# A nanobody against the putative O-methyltransferase YrrM

## The starting design and its site

The starting design was a 126-residue nanobody set against a mostly helical face of YrrM, a putative O-methyltransferase from Actinomycetes. The target sequence may represent one domain of the protein.

Target sequence: MKAQHPPHSAKHSSWAYAEQHTEEEPALLQARRRAENLGVQPVSQGVASLLTVLAASARAQALVEVGTGVGVSSLALLRGATPDAVLTSIDYEADHIQAARETFRDARLPSARTRLITGRAEQVLARLTTGGYDLVFVDAEATHAVEYAVQGIRLLRPSGLLIVNDALDHDRLPRPAVREETTQRMRELERLVLEEDRLRTAMLGAGTGLLVAARR

Starting nanobody: QVQLVESGGGLVQAGDSLRLSCAASGRTDNVYVMAWFRQAPGKEREFVAAIVWAIDKTYYADSVRGRFTISKDNAKNTVNLRMNSLKSEDTAIYYCAAALRYYPSRYSEPSTYDYWGQGTQVTVSS

Folding the sequences together gives this model.
Amino acid sequence: MKAQHPPHSAKHSSWAYAEQHTEEEPALLQARRRAENLGVQPVSQGVASLLTVLAASARAQALVEVGTGVGVSSLALLRGATPDAVLTSIDYEADHIQAARETFRDARLPSARTRLITGRAEQVLARLTTGGYDLVFVDAEATHAVEYAVQGIRLLRPSGLLIVNDALDHDRLPRPAVREETTQRMRELERLVLEEDRLRTAMLGAGTGLLVAARR
Amino acid sequence: QVQLVESGGGLVQAGDSLRLSCAASGRTDNVYVMAWFRQAPGKEREFVAAIVWAIDKTYYADSVRGRFTISKDNAKNTVNLRMNSLKSEDTAIYYCAAALRYYPSRYSEPSTYDYWGQGTQVTVSS
């Protein structure tokens, strides 16, 4: 019973309601089961639906993703993007890339819509064209997130979107006593984005925190 | 595995200008920040200027802001420090540094830099 904390209880209930608001297609539900088997944490249902909306609003045609996982965010982005959009998606683990291919096959997504790269994101991103992309999604370990965001800023065209998943670092970011390396790296990422004059930013409470920045 | 070689130091008079260069070689593809530090005799190494390579964001110590300009040359893989209106207080050994990780709130801390050059002497006489 939550009688003593109605404002906090109501806010959590509203958050949980919003997270489950949009029903997911069978291919995404199957991808989430693959994620469980592989020990991979895909974006939440709320974040996945938001990524679809953001890709649609940006009319995204050229997208980059760091952290393919099992393809949940990849598919969500492409469902919102333009019909001919191509997502370049990078993951260090070949097993993740293979699971993502299965997700795309289940969804009947043409293979031309994706460029799946097994490799180190820092090396792949450096080779991508400056200003050539509409949307960059970073869903990777906090230890390298700052560097991925720097490359993302370089890759975006004006009006493009930089999106960073788990931006609240599992709710640790706002708690100043937490000094773990991952939390400090995400605080450095927050500083980078807030101090970048070319970006207009918002922090959203979707999932485990979503940082969204539009390049002017 | 990154080598840094500074050049351009020397003896100048107060009010003069000087340009330092730092050539980076080796495995430079993951270098995110390049910086200049300086160390006067009997003092600790202090931050001068830094540049975040991919996005051209720059930082300056308060003591040099407006007088010094850090810039990069992608073709030559070099970072430069243009020093104008030099003062005797600018006399120091100037070190080039490179970082494989970017710390937006800690760019001025020597401990965040992975590679260092051997330094070049700048002496400013009255």
């Amino acid at each position: 019973m939550k009688a003593q904390h109605p404002p906090h209880s109501a806010k959590h209930s509203s958050w949980a309601y919003a997270e489950q608001h949009t029903e997911e297609e069978p291919a995404l539900l199957q991808a989430r089961r693959r994620a469980e088997n592989l020990g991979v944490q895909p974006v939440s249902q709320g974040v996945a639906s938001l990524l679809t909306v953001l890709a649609a609003s940006a009319r995204a045609q050229a997208l980059v993703e760091v952290g393919t996982g099992v393809g949940v965010s990849s598919l969500a982005l492409l469902r919102g993007a333009t019909p001919d959009a191509v997502l370049t998606s990078i993951d260090y683990e070949a097993d993740h890339i293979q699971a993502a291919r299965e997700t795309f096959r289940d969804a009947r997504l043409p293979s031309a819509r994706t460029r799946l790269i097994t490799g180190r994101a820092e090396q792949v991103l450096a080779r991508l064209t400056t200003g050539g992309y509409d949307l960059v999604f970073v869903d990777a370990e906090a230890t390298h997130a700052v560097e991925y965001a720097v490359q993302g800023i370089r890759l975006l065209r004006p009006s493009g979107l930089l999106i960073v998943n788990d931006a609240l670092d599992h709710d640790r970011l706002p708690r100043p006593a937490v000094r773990e390396e991952t939390t400090q790296r995400m605080r450095e990422l927050e500083r980078l984005v807030l101090e970048e004059d070319r970006l207009r930013t918002a922090m959203l409470g979707a999932g485990t925190g979503l940082l969204v920045a539009a390049r002017r | 595995q990154v080598q840094l070689v500074e050049s351009g130091g020397g003896l100048v008079q107060a009010g003069d200008s000087l340009r330092l260069s730092c050539a980076a070689s080796g495995r430079t593809d993951n270098v995110y920040v390049m910086a200049w530090f300086r160390q006067a005799p009997g003092k600790e190494r202090e931050f001068v200027a830094a540049i975040v390579w991919a996005i051209d964001k720059t930082y300056y110590a308060d003591s040099v802001r407006g007088r010094f300009t850090i810039s990069k040359d992608n073709a030559k893989n070099t970072v430069n420090l243009r020093m104008n209106s030099l003062k005797s207080e600018d006399t120091a050994i100037y070190y080039c540094a490179a970082a494989l990780r970017y710390y937006p709130s800690r760019y001025s801390e020597p401990s965040t830099y992975d590679y260092w050059g051997q330094g070049t002497q700048v002496t400013v006489s009255s």

Residues are numbered sequentially along each chain, not by an antibody scheme. All structures and effects on binding described here were computed, not measured.

The nanobody's Y32, in CDR1, rested on the target's E147 and V150. In CDR2, I55 lay against target V150 and I153, and K57 hydrogen-bonded to the backbone of target E195.

CDR3 supplied the rest. R101 bonded to the target's T143 backbone and formed a salt bridge with E181, but sat near the like-charged R185. Y102 covered target V146 and V150 while its backbone bonded to E147 and R185. Y103 leaned on target R185 and E188, and P104 nestled among V146, E188, R191 and L192. S105 touched target R191 and bonded to E188 through both backbone and side chain.

Swaps below always refer to the nanobody, and each step was made on, and compared with, the running best.

## CDR1 and the CDR2 edge

Step 1, N30G/Y32I, was expected to enhance affinity. N30 had only grazed the target's E122, and glycine made no steady contact. I32 kept the tyrosine's packing on target E147 and V150, suggesting that a compact hydrophobic side chain was enough there. Elsewhere, the nanobody's A54 settled against target R154 and K57 lost its bond to E195. Neither swap could be credited alone, and both were carried forward.

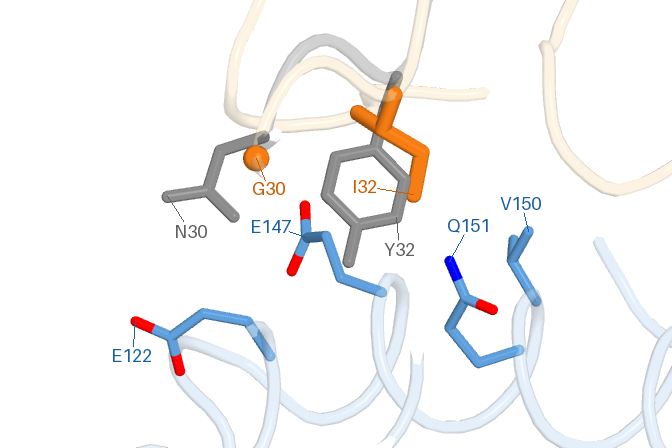
Y32I and N30G beside target E122, E147, V150 and Q151, with old side chains in gray, new ones in orange and target residues in blue. The close-ups each come from a single predicted structure, whose polar contacts are dashed; the description keeps to bonds found in a majority of the models.

In step 2, I32N/K57R was expected to reduce affinity sharply. N32 still met target E147 but lost V150, and the nanobody's I55 lost both V150 and its backbone bond to R198. R57 formed salt bridges with target E195 and E196, where lysine had hardly reached E195. The new charge pairs apparently could not make up for poorer cover of the hydrophobic valine. Both swaps were dropped.

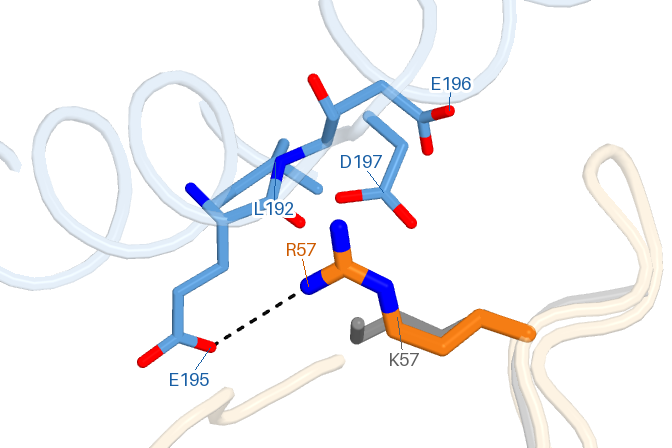
K57R near target L192, E195, E196 and D197.

## The CDR3 tip and the V146–V150 patch

Y102F/Y103L, in step 3, was expected to leave affinity about the same. F102 kept target V146 and the backbone bonds to E147 and R185, exchanging V150 for L192, so the tyrosine hydroxyl seemed dispensable. L103 only brushed target R185, on which tyrosine had rested, while K57 regained its E195 bond. The running best was retained.

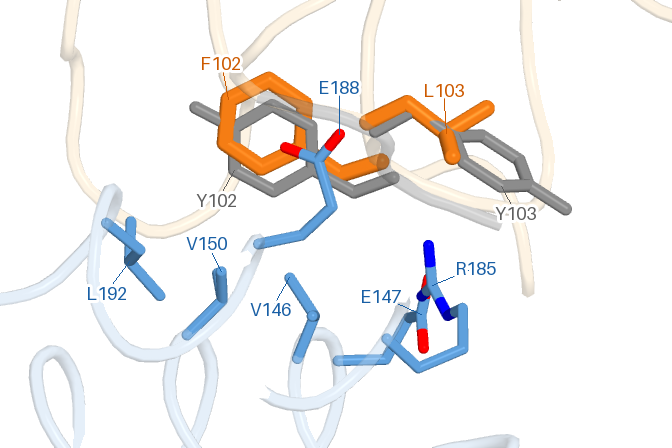
Y102F and Y103L with target V146, E147, V150, R185, E188 and L192.

A large reduction in affinity was expected from step 4, D29Y/I55V/Y103K. No reliable pose emerged, so only the old contacts offered clues. D29 had formed a salt bridge with target R127. I55 had lain across target V150, I153 and R154, with its backbone bonded to R198, and valine may have been too short to fill that space. K103 would also have put a positive charge beside target R185. None of the swaps was kept.

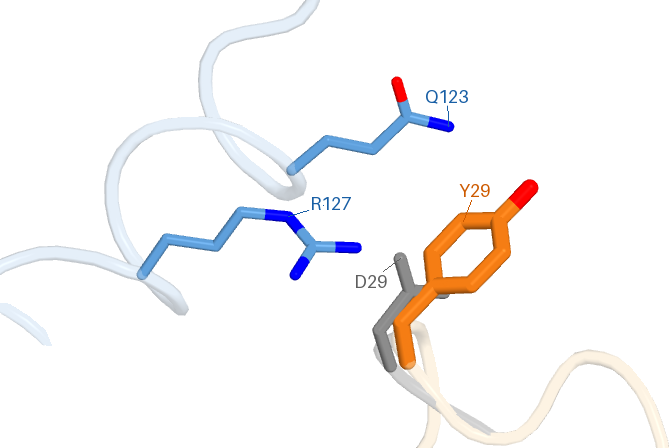
D29Y laid onto the earlier design's pose, near target Q123 and R127.

Step 5 tried I55T/Y102W and was expected to reduce affinity greatly, with no dependable placement of the nanobody. Threonine would have brought a hydroxyl onto the target's hydrophobic V150 and I153, and tryptophan may have crowded V146 and V150. Either could have been responsible, and both were discarded.

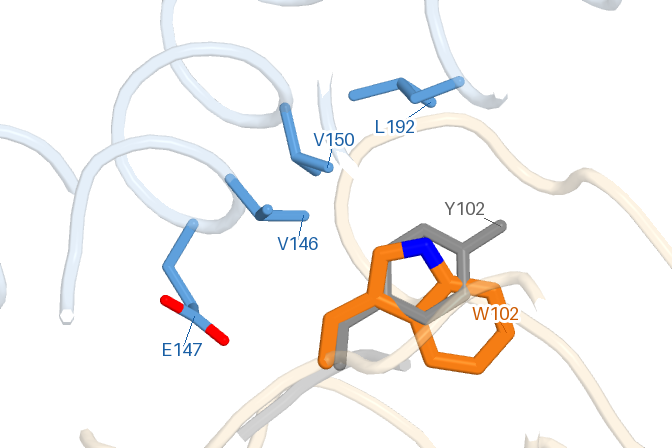
Y102W overlaid on the earlier design's pose, with target V146, E147, V150 and L192.

With Y103V/S105R in step 6, affinity was expected to fall. V103 scarcely reached target R185. R105 gained a salt bridge with target E195, but gave up serine's hydrogen bonds to E188 and sat close to the positive R191. The nanobody's R101, Y102 and P104 lost target T143, V150 and V146 respectively, although Y102 picked up L192 and K57 bonded to E195. A small hydrogen-bonding residue probably suited position 105 better, and the pair was dropped.

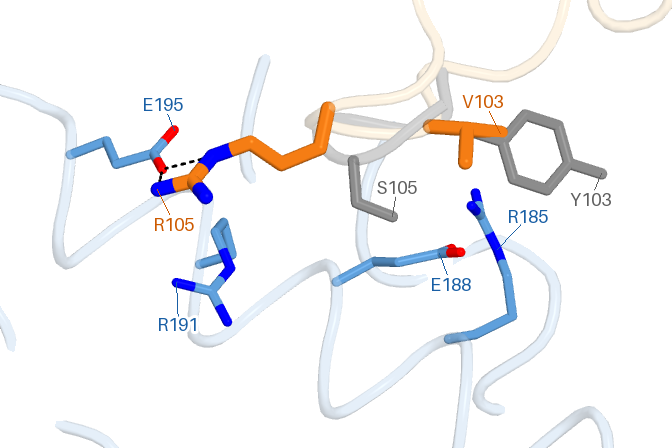
S105R and Y103V among target R185, E188, R191 and E195.

Step 7, D29E/R101S, was expected to enhance affinity, even though it shed contacts. E29 lost the salt bridge to target R127 and merely skimmed A126. S101 gave up arginine's bond to target T143 and its packing on E147, but also removed a positive charge from beside R185. Y103 gained target E188, while P104 lost V146. Relief of charge repulsion was a plausible explanation, though R101S was not tested alone. This variant became the running best.

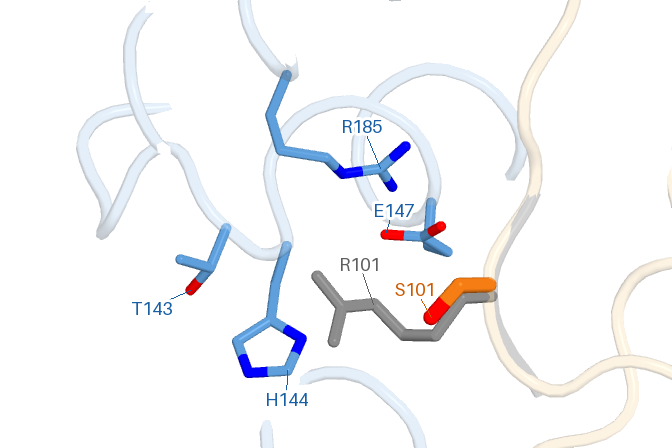
R101S beside target T143, H144, E147 and R185.

## CDR2 and CDR3 across the hydrophobic face

For step 8, I55T/Y103S, the expectation was a steep reduction in affinity, and the pose was uncertain. Threonine again replaced the isoleucine on target V150, I153 and R154, while serine removed the ring lying on R185 and E188. Smaller, more polar side chains probably covered these surfaces poorly. The running best stayed as it was.

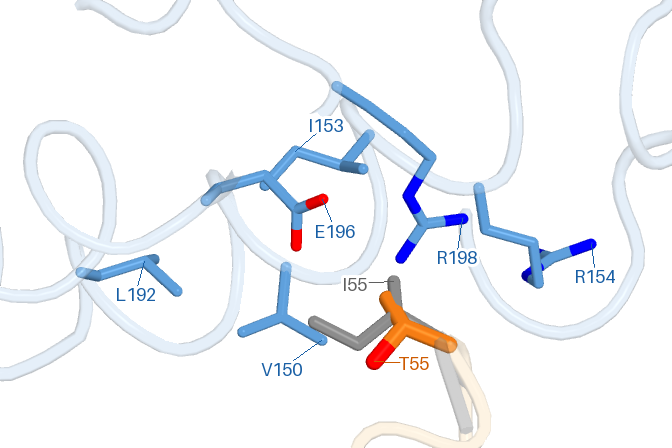
I55T placed on the earlier design's pose, with target V150, I153, R154, L192, E196 and R198.

I55T/Y102H, in step 9, was also expected to reduce affinity greatly and gave no trustworthy pose. Histidine offered a smaller, more polar ring to target V146 and V150 than tyrosine had. I55T had now accompanied three different partners with the same result, making it the common suspect. The swaps were set aside.

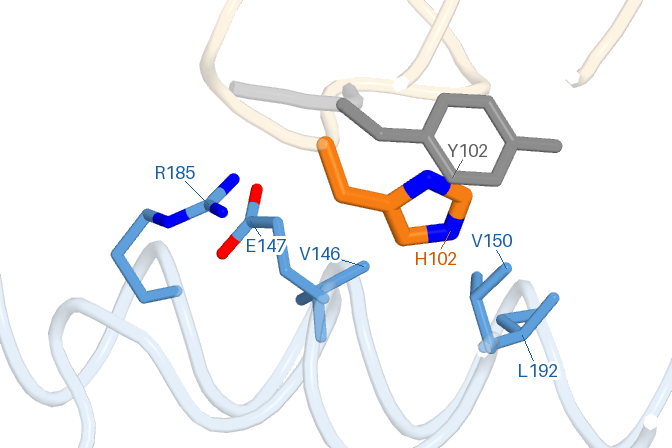
Y102H on the earlier design's pose, near target V146, E147, V150, R185 and L192.

Step 10 combined I55Q/L100I/Y102H and was expected to reduce affinity by a wide margin, again without a settled pose. L100 had made only glancing contact with target E147. The likelier causes were the polar replacements at 55 and 102, both of which had covered target V150. Nothing was carried forward.

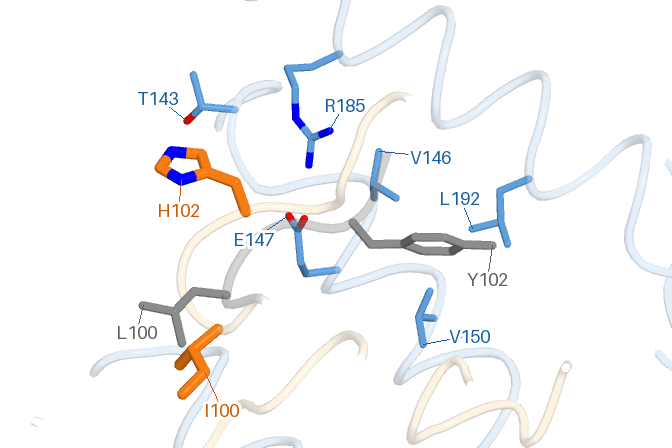
Y102H and L100I laid onto the earlier design's pose, with target T143, V146, E147, V150, R185 and L192.

In step 11, V52Y/P104Y was expected to reduce affinity severely, and the complex could not be modelled with confidence. V52 had touched target V150, and P104 had fitted against E188, R191 and L192. Tyrosines may have been too bulky for these spots, and losing proline may have loosened CDR3. Both were dropped.

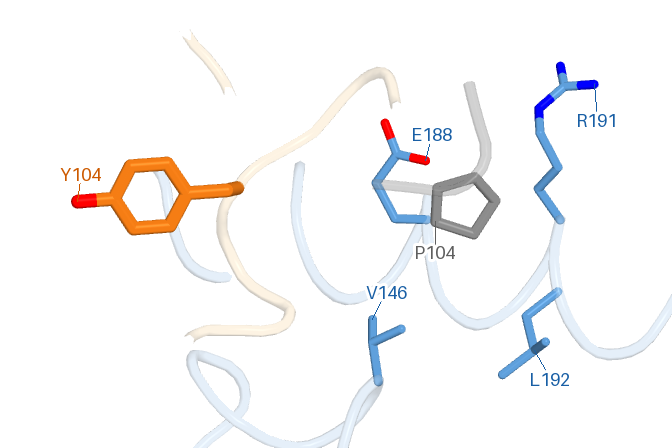
P104Y superimposed on the earlier design's pose, among target V146, E188, R191 and L192.

## Around E147 and the rim of the site

Enhanced affinity was expected from step 12, E29T/L100N/Y102F. T29 lightly touched target E122 and Q123 as well as A126, and N100, like leucine, only grazed E147. F102 kept target V146 and the backbone bonds to E147 and R185 but lost V150, while K57 recovered its bond to the E195 backbone. These contacts did not clearly explain the gain, especially as Y102F had earlier been part of a neutral pair. All three swaps entered the running best.

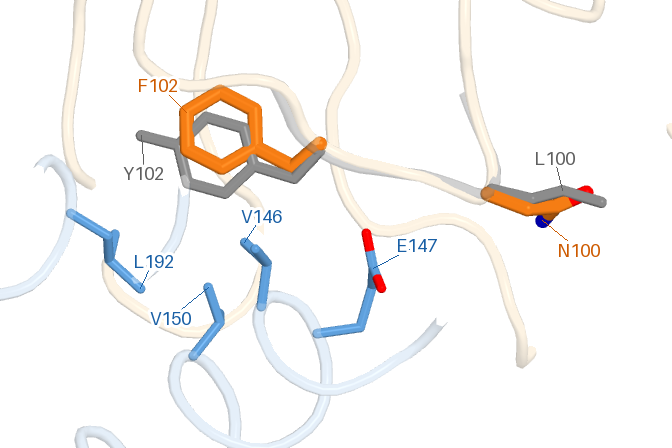
Y102F and L100N with target V146, E147, V150 and L192.

Step 13, I55Y/N100Y/R106N, was expected to reduce affinity markedly. Y55 still lay on target V150 and I153 and reached R198, but lost R154 and the backbone bond to R198. The nanobody's Y103 also slipped off E188. Positions 100 and 106 remained marginal, beside target E147 and E188 respectively, which pointed to a poor fit of the larger ring at 55. The variant was discarded.

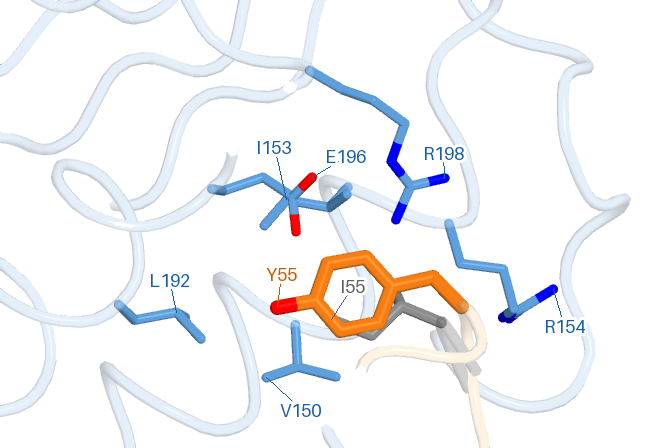
I55Y beside target V150, I153, R154, L192, E196 and R198.

Little change in affinity was expected from K57R/Y103F in step 14. R57 traded lysine's bond to the target's E195 backbone for one to the L192 backbone, and formed salt bridges with E195 and E196. F103 rested on target R185 and E188 as tyrosine had. The salt bridges brought no evident benefit, perhaps because water competes for exposed charges, so neither swap was kept. The apparent tolerance of R57 also suggested that I32N had driven the loss in step 2.

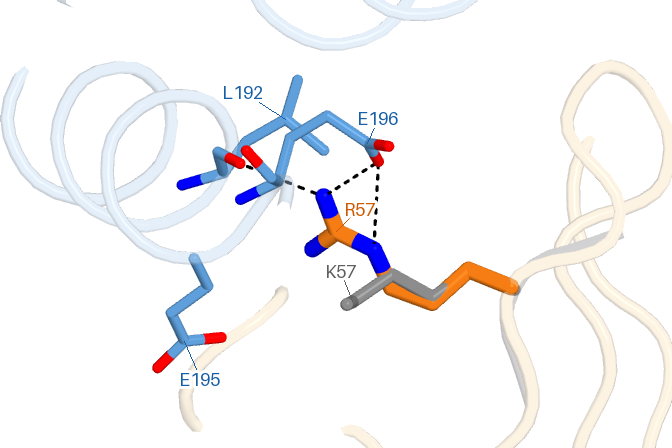
K57R with target L192, E195 and E196.

Step 15, A54E/S101R/F102S, was expected to reduce affinity heavily and yielded no credible pose. Glutamate replaced the small alanine against target R154, arginine restored a positive charge near R185, and serine removed the ring covering V146. Any of these could have contributed, and none was kept.

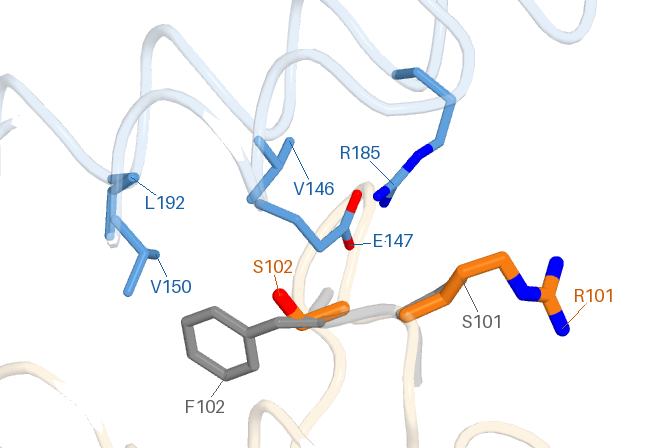
S101R and F102S laid onto the earlier design's pose, near target V146, E147, V150, R185 and L192.

## The resulting design

The best design overall came from step 12 and differed from the start by D29T/N30G/Y32I/L100N/R101S/Y102F. Its interface was modelled with confidence, and its affinity was expected to be much higher than that of the starting nanobody.

Final nanobody: QVQLVESGGGLVQAGDSLRLSCAASGRTTGVIVMAWFRQAPGKEREFVAAIVWAIDKTYYADSVRGRFTISKDNAKNTVNLRMNSLKSEDTAIYYCAAANSFYPSRYSEPSTYDYWGQGTQVTVSS

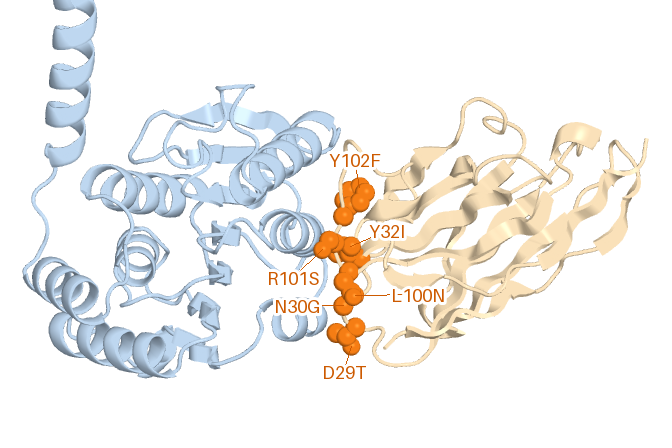
The whole final complex, with the target in pale blue, the nanobody in pale orange and side chains that differ from the start as orange spheres.

## What the target wants from a binder

The predictions favored hydrophobic cover of the target's V146, V150, I153 and L192. On the nanobody, that meant isoleucine at 32 and 55, compact residues at 52 and 54, phenylalanine or tyrosine at 102, and proline at 104. Every variant that replaced I55 was predicted to bind far more weakly, although each carried other swaps too.

Around that core, the predictions favored keeping the backbone hydrogen bonds from 55 to target R198 and from 102 to E147 and R185, along with serine at 105 to engage E188. Position 103 accepted tyrosine, phenylalanine or leucine, and 57 accepted lysine or arginine. The favored design had a small neutral residue at 101 and modest polar ones at 29 and 100.

The predictions argued against polar side chains on the hydrophobic patch, added bulk at 52, 55 or 104, and positive charges beside target R185 or R191. Extra salt bridges to the target's E195 and E196 were no substitute for close packing.